A nanobody against a Pedobacter response regulator receiver domain

The surface this nanobody covers is made of two helices and their neighbouring loops, with oily methionine, isoleucine and leucine side chains set among polar ones. It belongs to our target, a response regulator receiver domain-containing protein from Pedobacter. Every structure and every effect on binding here comes from computation, not measurement.

Here is the target: MELKKILVIDTEIHMLNLLGVILKGRYDLSMQSGPVEAMQWLHKGNMPDIIISEINMPYMSGSELISNLKISGLYRHIPIIVLSGIKDLSTQISAIPFKVDAYFSKPFNPLDLEMAMSNILASHAVN

And here is the starting binder: EVQLVESGGGVVQPGGSLRLSCVASRIISGEYIMAWYRQTPGNQRDWLATIFINPFPIYADSVKGRFTVSRDNAKNTVYLQMNSLRPEDTALYYCRDDMGVYWGQGTLVTVSS

Modelled complex:
């Protein structure tokens, strides 16, 4: 059985490395260093089961990235988890006109992240 | 439902330029995501460029710096400006609406001397 594919988007290499350690072996990870690279990866025909994304990024803010994903007929069904060190994350998430499936402030508890991922994947597997 | 019609294809010499147009049959809000693809015989369609809502467009590495996508919302039209054309750019070119995942019929571009 193939591992679930996770697209991870963060401009900080240390965060990408950390998530790689936490999630490696349990998921098929694709690490992208920014929103443009992530959108290119998707448009090349790749389809993740979950997107884990920062929102404080250059060129395309996380709210812009989330909006472009949610209006797309190809991508709007992909669950999105926000993982961010931005100040007052709950307020920033509330300002996004589209719902995300979960969000966590950095520093985060890996068990809470993994539980959210498992819950999301279980609900999508039934469908 | 949106119907898409590509035009502007033709025969051009290497190093030449063409501008493709993709016209939607219905009014497209400024919130549309549109993409360009191309296809050679026996191969899958290759992604070239996408224009998003309110940031700049993105491009495949093979065309970056040579192709430019743009949008005229008043005309319900997306353009692909193709410069410095090469023989390997010979293909059937398609636009695609990413909201409803609709394809145009394609316009042929041939680059040869």
């Amino acid at each position: 059985m193939e591992l679930k594919k996770i697209l991870v988007i963060d401009t900080e290499i240390h965060m990408l490395n950390l998530l790689g350690v936490i999630l490696k072996g349990r998921y098929d990870l694709s690490m992208q260093s920014g929103p443009v690279e992530a959108m290119q990866w998707l448009h090349k025909g790749n389809m993740p089961d979950i997107i884990i994304s920062e929102i404080n990024m250059p060129y395309m803010s996380g709210s812009e990235l989330i909006s472009n994903l949610k209006i797309s007929g190809l991508y709007r069904h992909i669950p999105i988890i926000v993982l961010s060190g931005i100040k007052d994350l709950s307020t920033q998430i509330s300002a996004i006109p589209f719902k995300v499936d979960a969000y966590f402030s950095k520093p985060f508890n890996p068990l809470d992240l993994e539980m959210a991922m498992s819950n999301i994947l279980a609900s999508h597997a039934v469908n | 439902e949106v119907q898409l019609v590509e035009s502007g294809g033709g025969v051009v010499q290497p190093g030449g330029s063409l501008r493709l147009s993709c016209v939607a049959s219905r009014i497209i809000s400024g919130e549309y995501i549109m993409a360009w693809y191309r296809q050679t015989p026996g191969n899958q369609r290759d992604w070239l460029a996408t224009i998003f809502i309110n940031p700049f467009p993105i491009y495949a590495d093979s065309v970056k710096g040579r192709f430019t996508v743009s949008r005229d919302n008043a005309k319900n039209t997306v353009y692909l400006q193709m410069n410095s054309l090469r023989p390997e750019d010979t293909a059937l070119y398609y636009c695609r609406d990413d909201m409803g995942v609709y394809w145009g019929q394609g316009t042929l571009v041939t680059v040869s001397s």

Residues are numbered sequentially along each chain, not by an antibody scheme. Each design is made from the best one so far, the template, and compared with it.

We begin in the binder's CDR2, with Phe52 to Leu and Ile58 to Val. Following these mutations, the binder is predicted to hold the target far more tightly. Phe52 lay against the target's Met39, His43, Met60 and Asn68, and leucine keeps Met39 and Asn68. Valine at 58 keeps target Met39 and Gln40 but lets go of Val36. Nearby, binder Ile53 gains target Ser67 and Asn68, and binder Phe56 gains Met60, though hydrogen bonds to target His43 disappear. Perhaps smaller side chains let the loop settle, but we cannot divide the credit. This becomes the template.

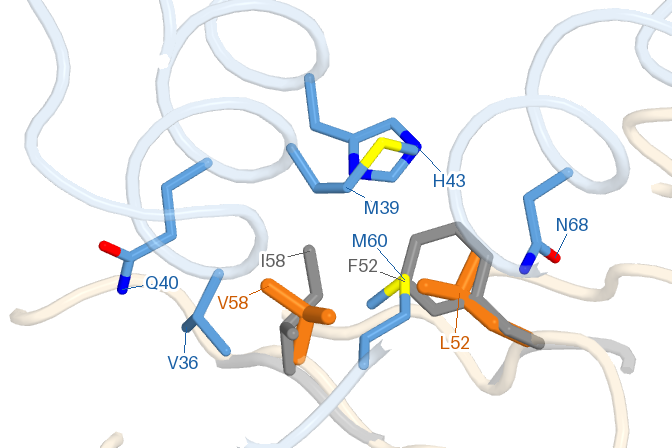
Phe52 to Leu and Ile58 to Val near target Met39, Gln40 and Asn68, with old side chains gray, new ones orange and target residues blue. The close-ups each come from a single predicted structure, whose polar contacts are dashed; the text follows the consensus of the predictions, so the two can differ.

Next come Tyr59 to Ser in CDR2 and Asp98 to Ser in CDR3. Basically, they push predicted binding sharply downward. The binder's Tyr59 made a backbone hydrogen bond to target Gln40, while Asp98 paired backbones with target Gly73 and rested on Leu74. Serine could make those backbone bonds too, so the side chains may matter, but the variant cannot be placed reliably enough to say how.

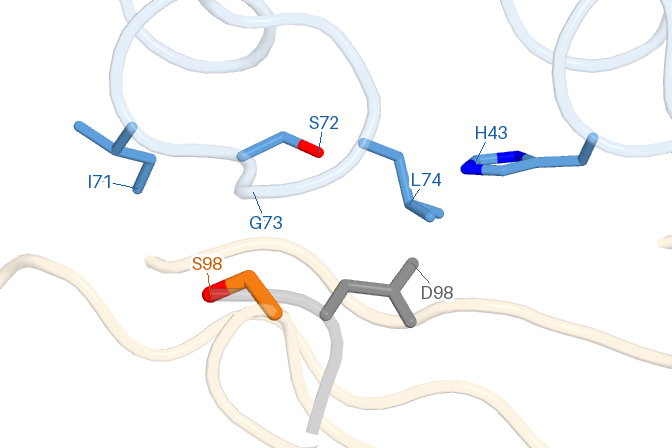
Asp98 to Ser, laid onto the template's pose, near target Gly73 and Leu74.

Now take Thr50 to Ala, in CDR2. Computationally, this binder compares unfavorably with the template. Both side chains touch target His43, but binder Val58 loses its hold on target Met39 and Gln40. Threonine's extra bulk may help support the neighbouring strand, and we keep it.

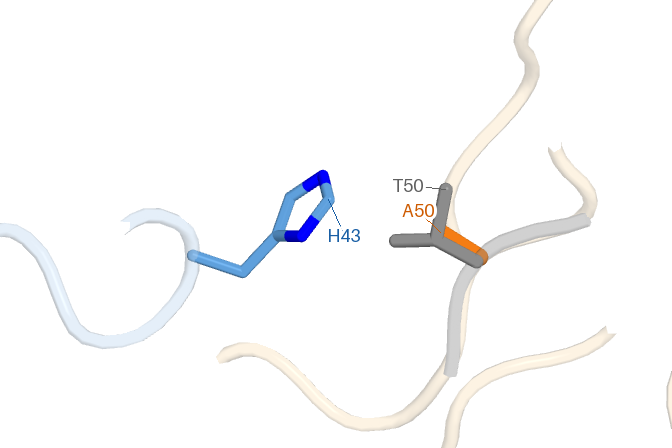
Thr50 to Ala beside target His43.

Leu52 to Asp, with Arg96 to Ile in CDR3, is worth a look, because it severely impairs modelled binding. Leu52 sat on target Met39 and Asn68, whereas Arg96 only grazed target Leu74. No dependable complex emerges. Burying a charge beside methionine is a plausible cost, though either mutation could be responsible.

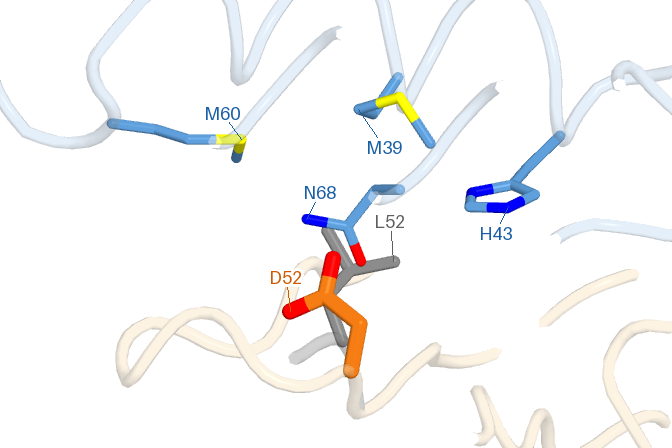
Leu52 to Asp, laid onto the template's pose, near target Met39 and Asn68.

In the variant with Leu52 to Ile and CDR3's Val101 to Ala, predicted recognition of the target is much poorer. Again the binder's position is uncertain. Isoleucine is as oily as leucine but branches closer to the backbone, which may fit badly at target Met39. Alanine, meanwhile, removes carbons that covered target Gly73 and Leu74.

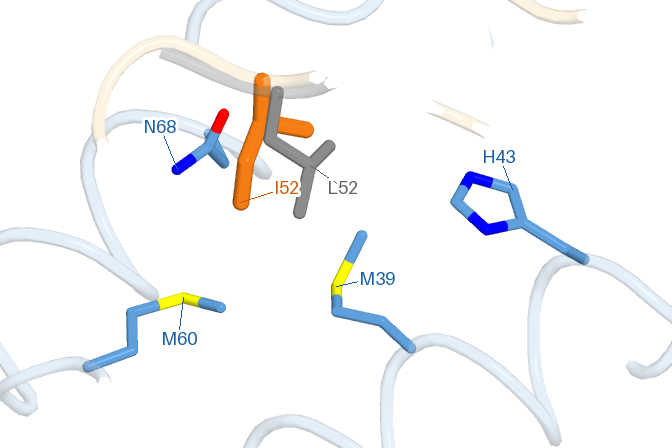
Leu52 to Ile, laid onto the template's pose, near target Met39 and Asn68.

Following Met99 to Val, in CDR3, the binder is expected to bind more tightly. Both residues use their backbone to hydrogen bond with target Gly73 and Arg76, and elsewhere binder Val58 slips off target Gln40. The contacts don't explain the gain, although valine may favor an extended backbone suited to this pairing. Val99 joins the template.

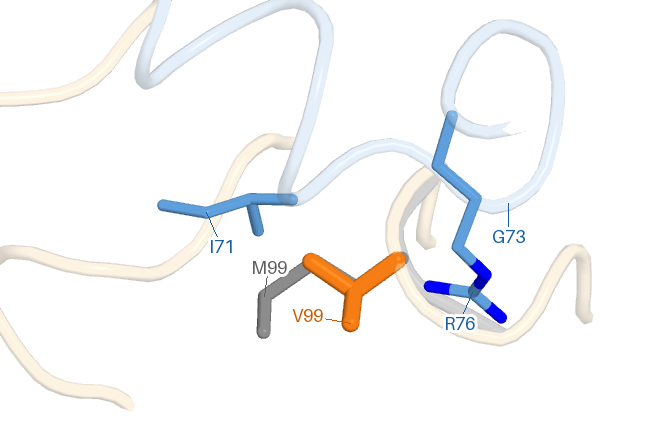
Met99 to Val beside target Gly73 and Arg76.

Then we have Leu52 to Asn with Val99 to Thr. Basically, computed binding goes a long way down. Leu52 touched target Met39, Met60 and Asn68 in this template, and Val99 bonded to Gly73 and Arg76. Both replacements add polarity at about the same size, which may suit the methionines especially poorly, but there is no trustworthy arrangement to inspect.

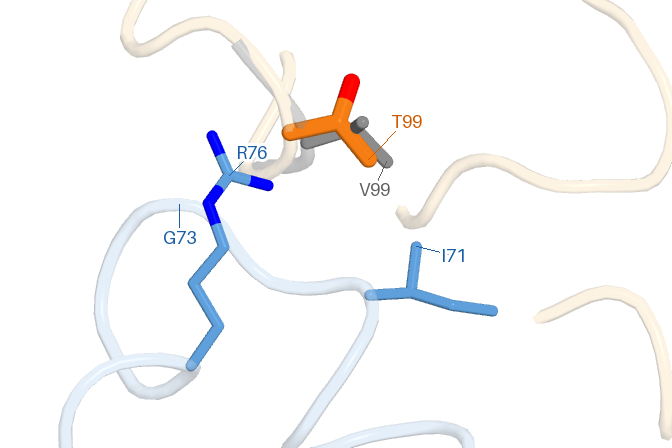
Val99 to Thr, laid onto the template's pose, near target Gly73 and Arg76.

What about Leu52 to Thr alone? Computationally, it compares very unfavorably with the template. Threonine still touches target Asn68 but reaches neither Met39 nor Met60. With a single mutation, we can more safely infer that this position needs a hydrophobic side chain long enough to meet that methionine surface.

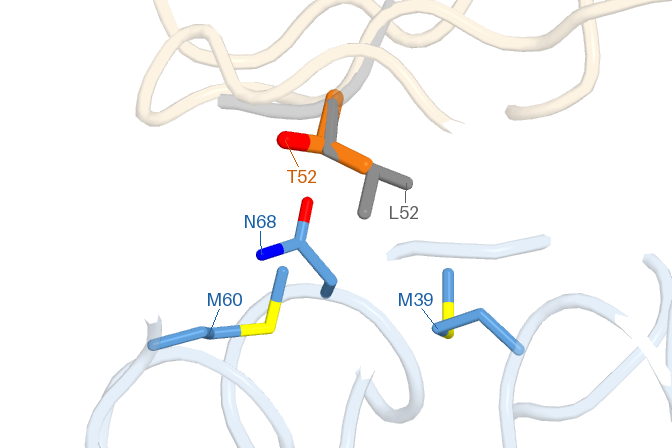
Leu52 to Thr near target Met39, Met60 and Asn68.

Ile28 to Leu in CDR1, with Val58 to Ile, is worth a look, because it improves predicted binding. Neither residue at 28 has a lasting contact with the target. At 58, valine touched only target Met39, while the restored isoleucine spans Met39, Gln40 and His43. The binder's framework Trp47 also gains target Lys44, as binder Ile53 leaves Ser67. Fuller coverage of the helix is a plausible explanation, though the two mutations aren't separated. Both enter the template.

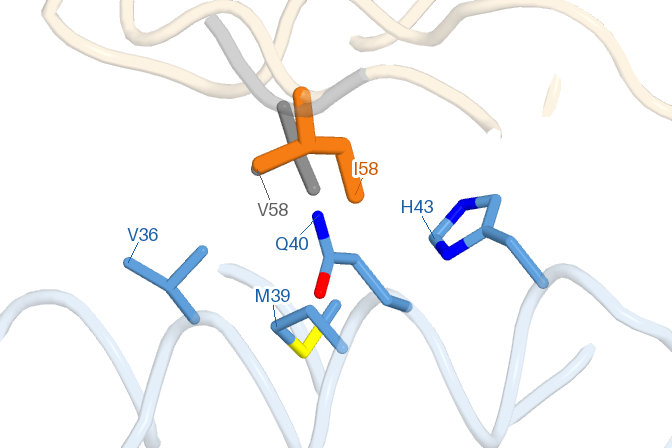
Val58 to Ile against target Met39, Gln40 and His43.

In the variant with Leu52 to Thr and Val99 to Ile, modelled recognition is far poorer. Ile99 preserves the backbone bonds to target Gly73 and Arg76. Thr52, however, loses target Met39 and only brushes Asn68, and binder Ile53 loses its packing and hydrogen bond with that asparagine. This echoes Thr52 alone, so position 52 is the likelier cause.

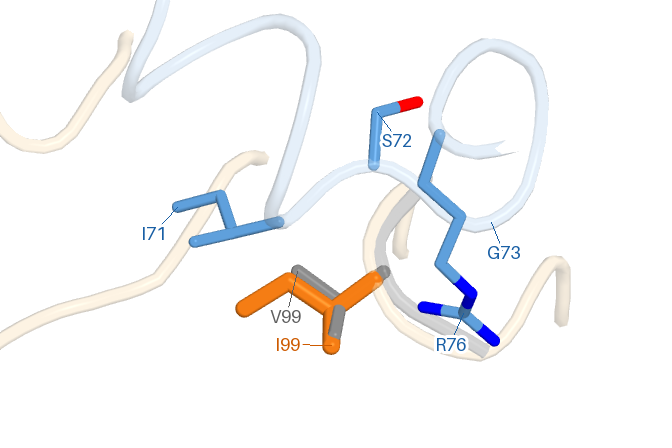
Val99 to Ile near target Gly73 and Arg76.

Following Arg96 to Tyr and Val101 to Leu, the binder is predicted to bind about as tightly as the template. Leucine covers target Gly73 and Leu74 as valine did, while tyrosine meets Leu74 more lightly than arginine. Binder Asp98 trades target Leu74 for a hydrogen bond to Ser72, and Val99 loses its backbone bond with target Gly73. These shifts may cancel, and the template stays.

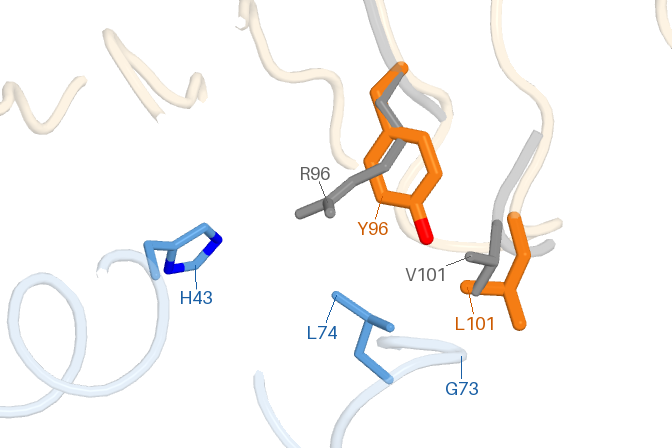
Arg96 to Tyr and Val101 to Leu near target Gly73 and Leu74.

Over in CDR1 is Tyr32 to Arg. Basically, it moves computed binding nowhere much. Tyrosine only skimmed target Ile71, and arginine finds no consistent partner, so this position seems peripheral. We stay with tyrosine.

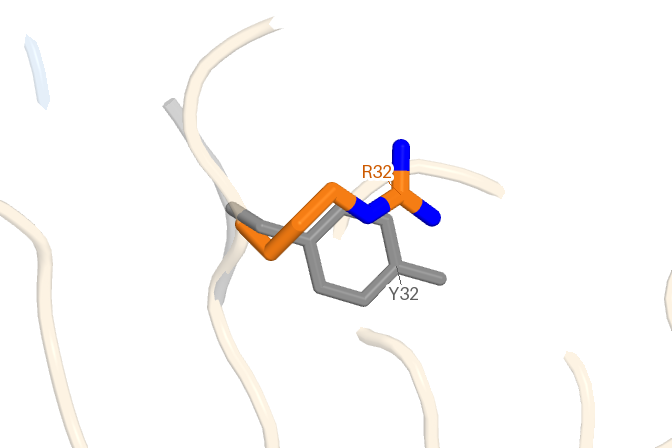
Tyr32 to Arg, with no target residue close enough to be drawn.

Now consider Ile58 to Lys with Val101 to Thr. Computationally, this binder falls far short of the template. Ile58 lay across target Met39, Gln40 and His43, and Val101 against Gly73 and Leu74. A charge at one packing site and a hydroxyl at the other could both be costly to bury, but the modelled complex is too uncertain to tell.

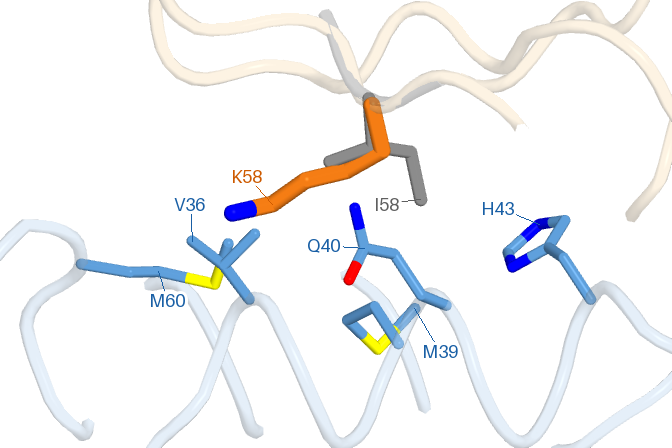
Ile58 to Lys, laid onto the template's pose, near target Met39, Gln40 and His43.

Val99 to Gly with Val101 to Asn is worth a look, because it weakens predicted binding. Glycine retains only faint contact with target Gly73 and Arg76 in place of the hydrogen bonds, and Asn101 no longer rests on Gly73 and Leu74. Added flexibility and a lost oily contact probably loosen CDR3, even though binder Ile53 picks up target Ser67 and Ile71.

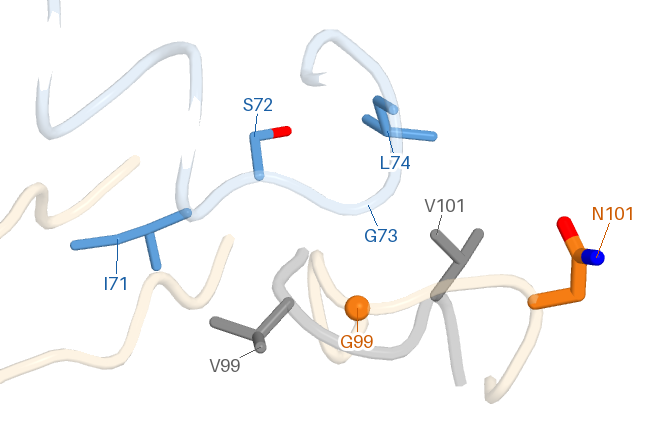
Val99 to Gly and Val101 to Asn near target Gly73 and Leu74.

In the variant with Ile58 to Val and Asp98 to Ser, expected recognition is much poorer. Ile58's packing on the target helix and Asp98's contacts with target Gly73 and Leu74 give way to no reliable binding arrangement. Earlier templates accommodated Val58, while both designs with Ser98 fare badly. That casts suspicion on losing the aspartate, though it is never changed alone.

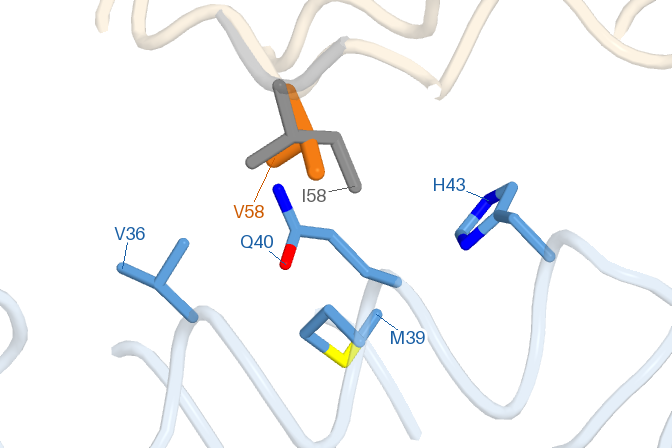
Ile58 to Val, laid onto the template's pose, near target Met39, Gln40 and His43.

Following Leu52 to Thr and Val99 to Thr, the binder is predicted to bind far less tightly. Thr99 keeps the backbone bonds to target Gly73 and Arg76, but Thr52 again keeps Asn68 and misses Met39. Binder Trp47 also loses target Lys44, and Ile58 loses His43. New contacts by binder Ile33 and Ile53 evidently don't compensate.

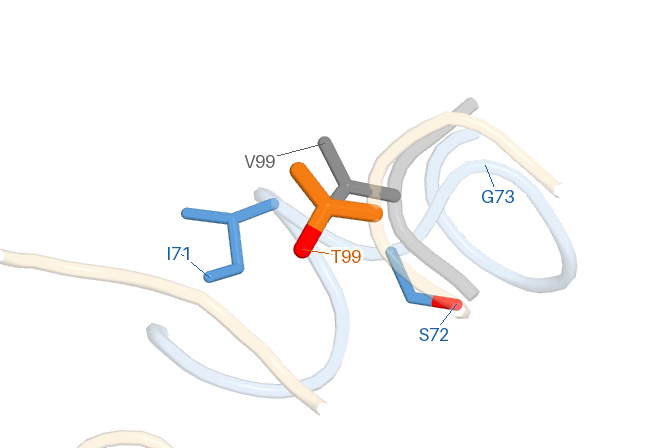
Val99 to Thr near target Ser72 and Gly73.

The best design overall therefore carries Ile28 to Leu, Phe52 to Leu and Met99 to Val, with position 58 back at isoleucine. Its interface is modelled with confidence, and it is predicted to bind far better than the start.

Here is its sequence: EVQLVESGGGVVQPGGSLRLSCVASRILSGEYIMAWYRQTPGNQRDWLATILINPFPIYADSVKGRFTVSRDNAKNTVYLQMNSLRPEDTALYYCRDDVGVYWGQGTLVTVSS

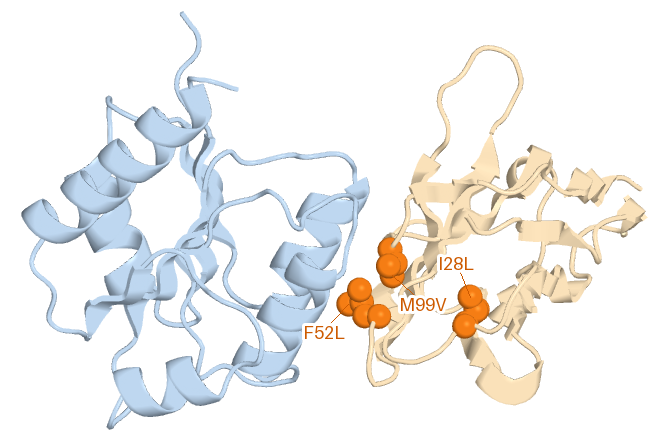
The final complex, target pale blue and binder pale orange, with side chains that differ from the start as orange spheres.

So what does this target want? On its helices, the predictions favor leucine at binder position 52, reaching target Met39 and Asn68, with isoleucine at 58 across Met39, Gln40 and His43, and threonine over alanine at 50. Binder Trp47, Ile53 and Phe56 extend that packing, though they are never varied. At the target's loop from Gly73 to Arg76, the predictions favor backbone pairing through binder Asp98 and Val99, and a medium hydrophobic side chain at 101 over target Leu74. Binder position 32 appears tolerant.

The clearest thing to avoid is threonine at 52. On the less direct evidence of paired mutations, the predictions also disfavor other polar residues or isoleucine there, lysine at 58, serine at 98, glycine at 99, and small or polar side chains at 101.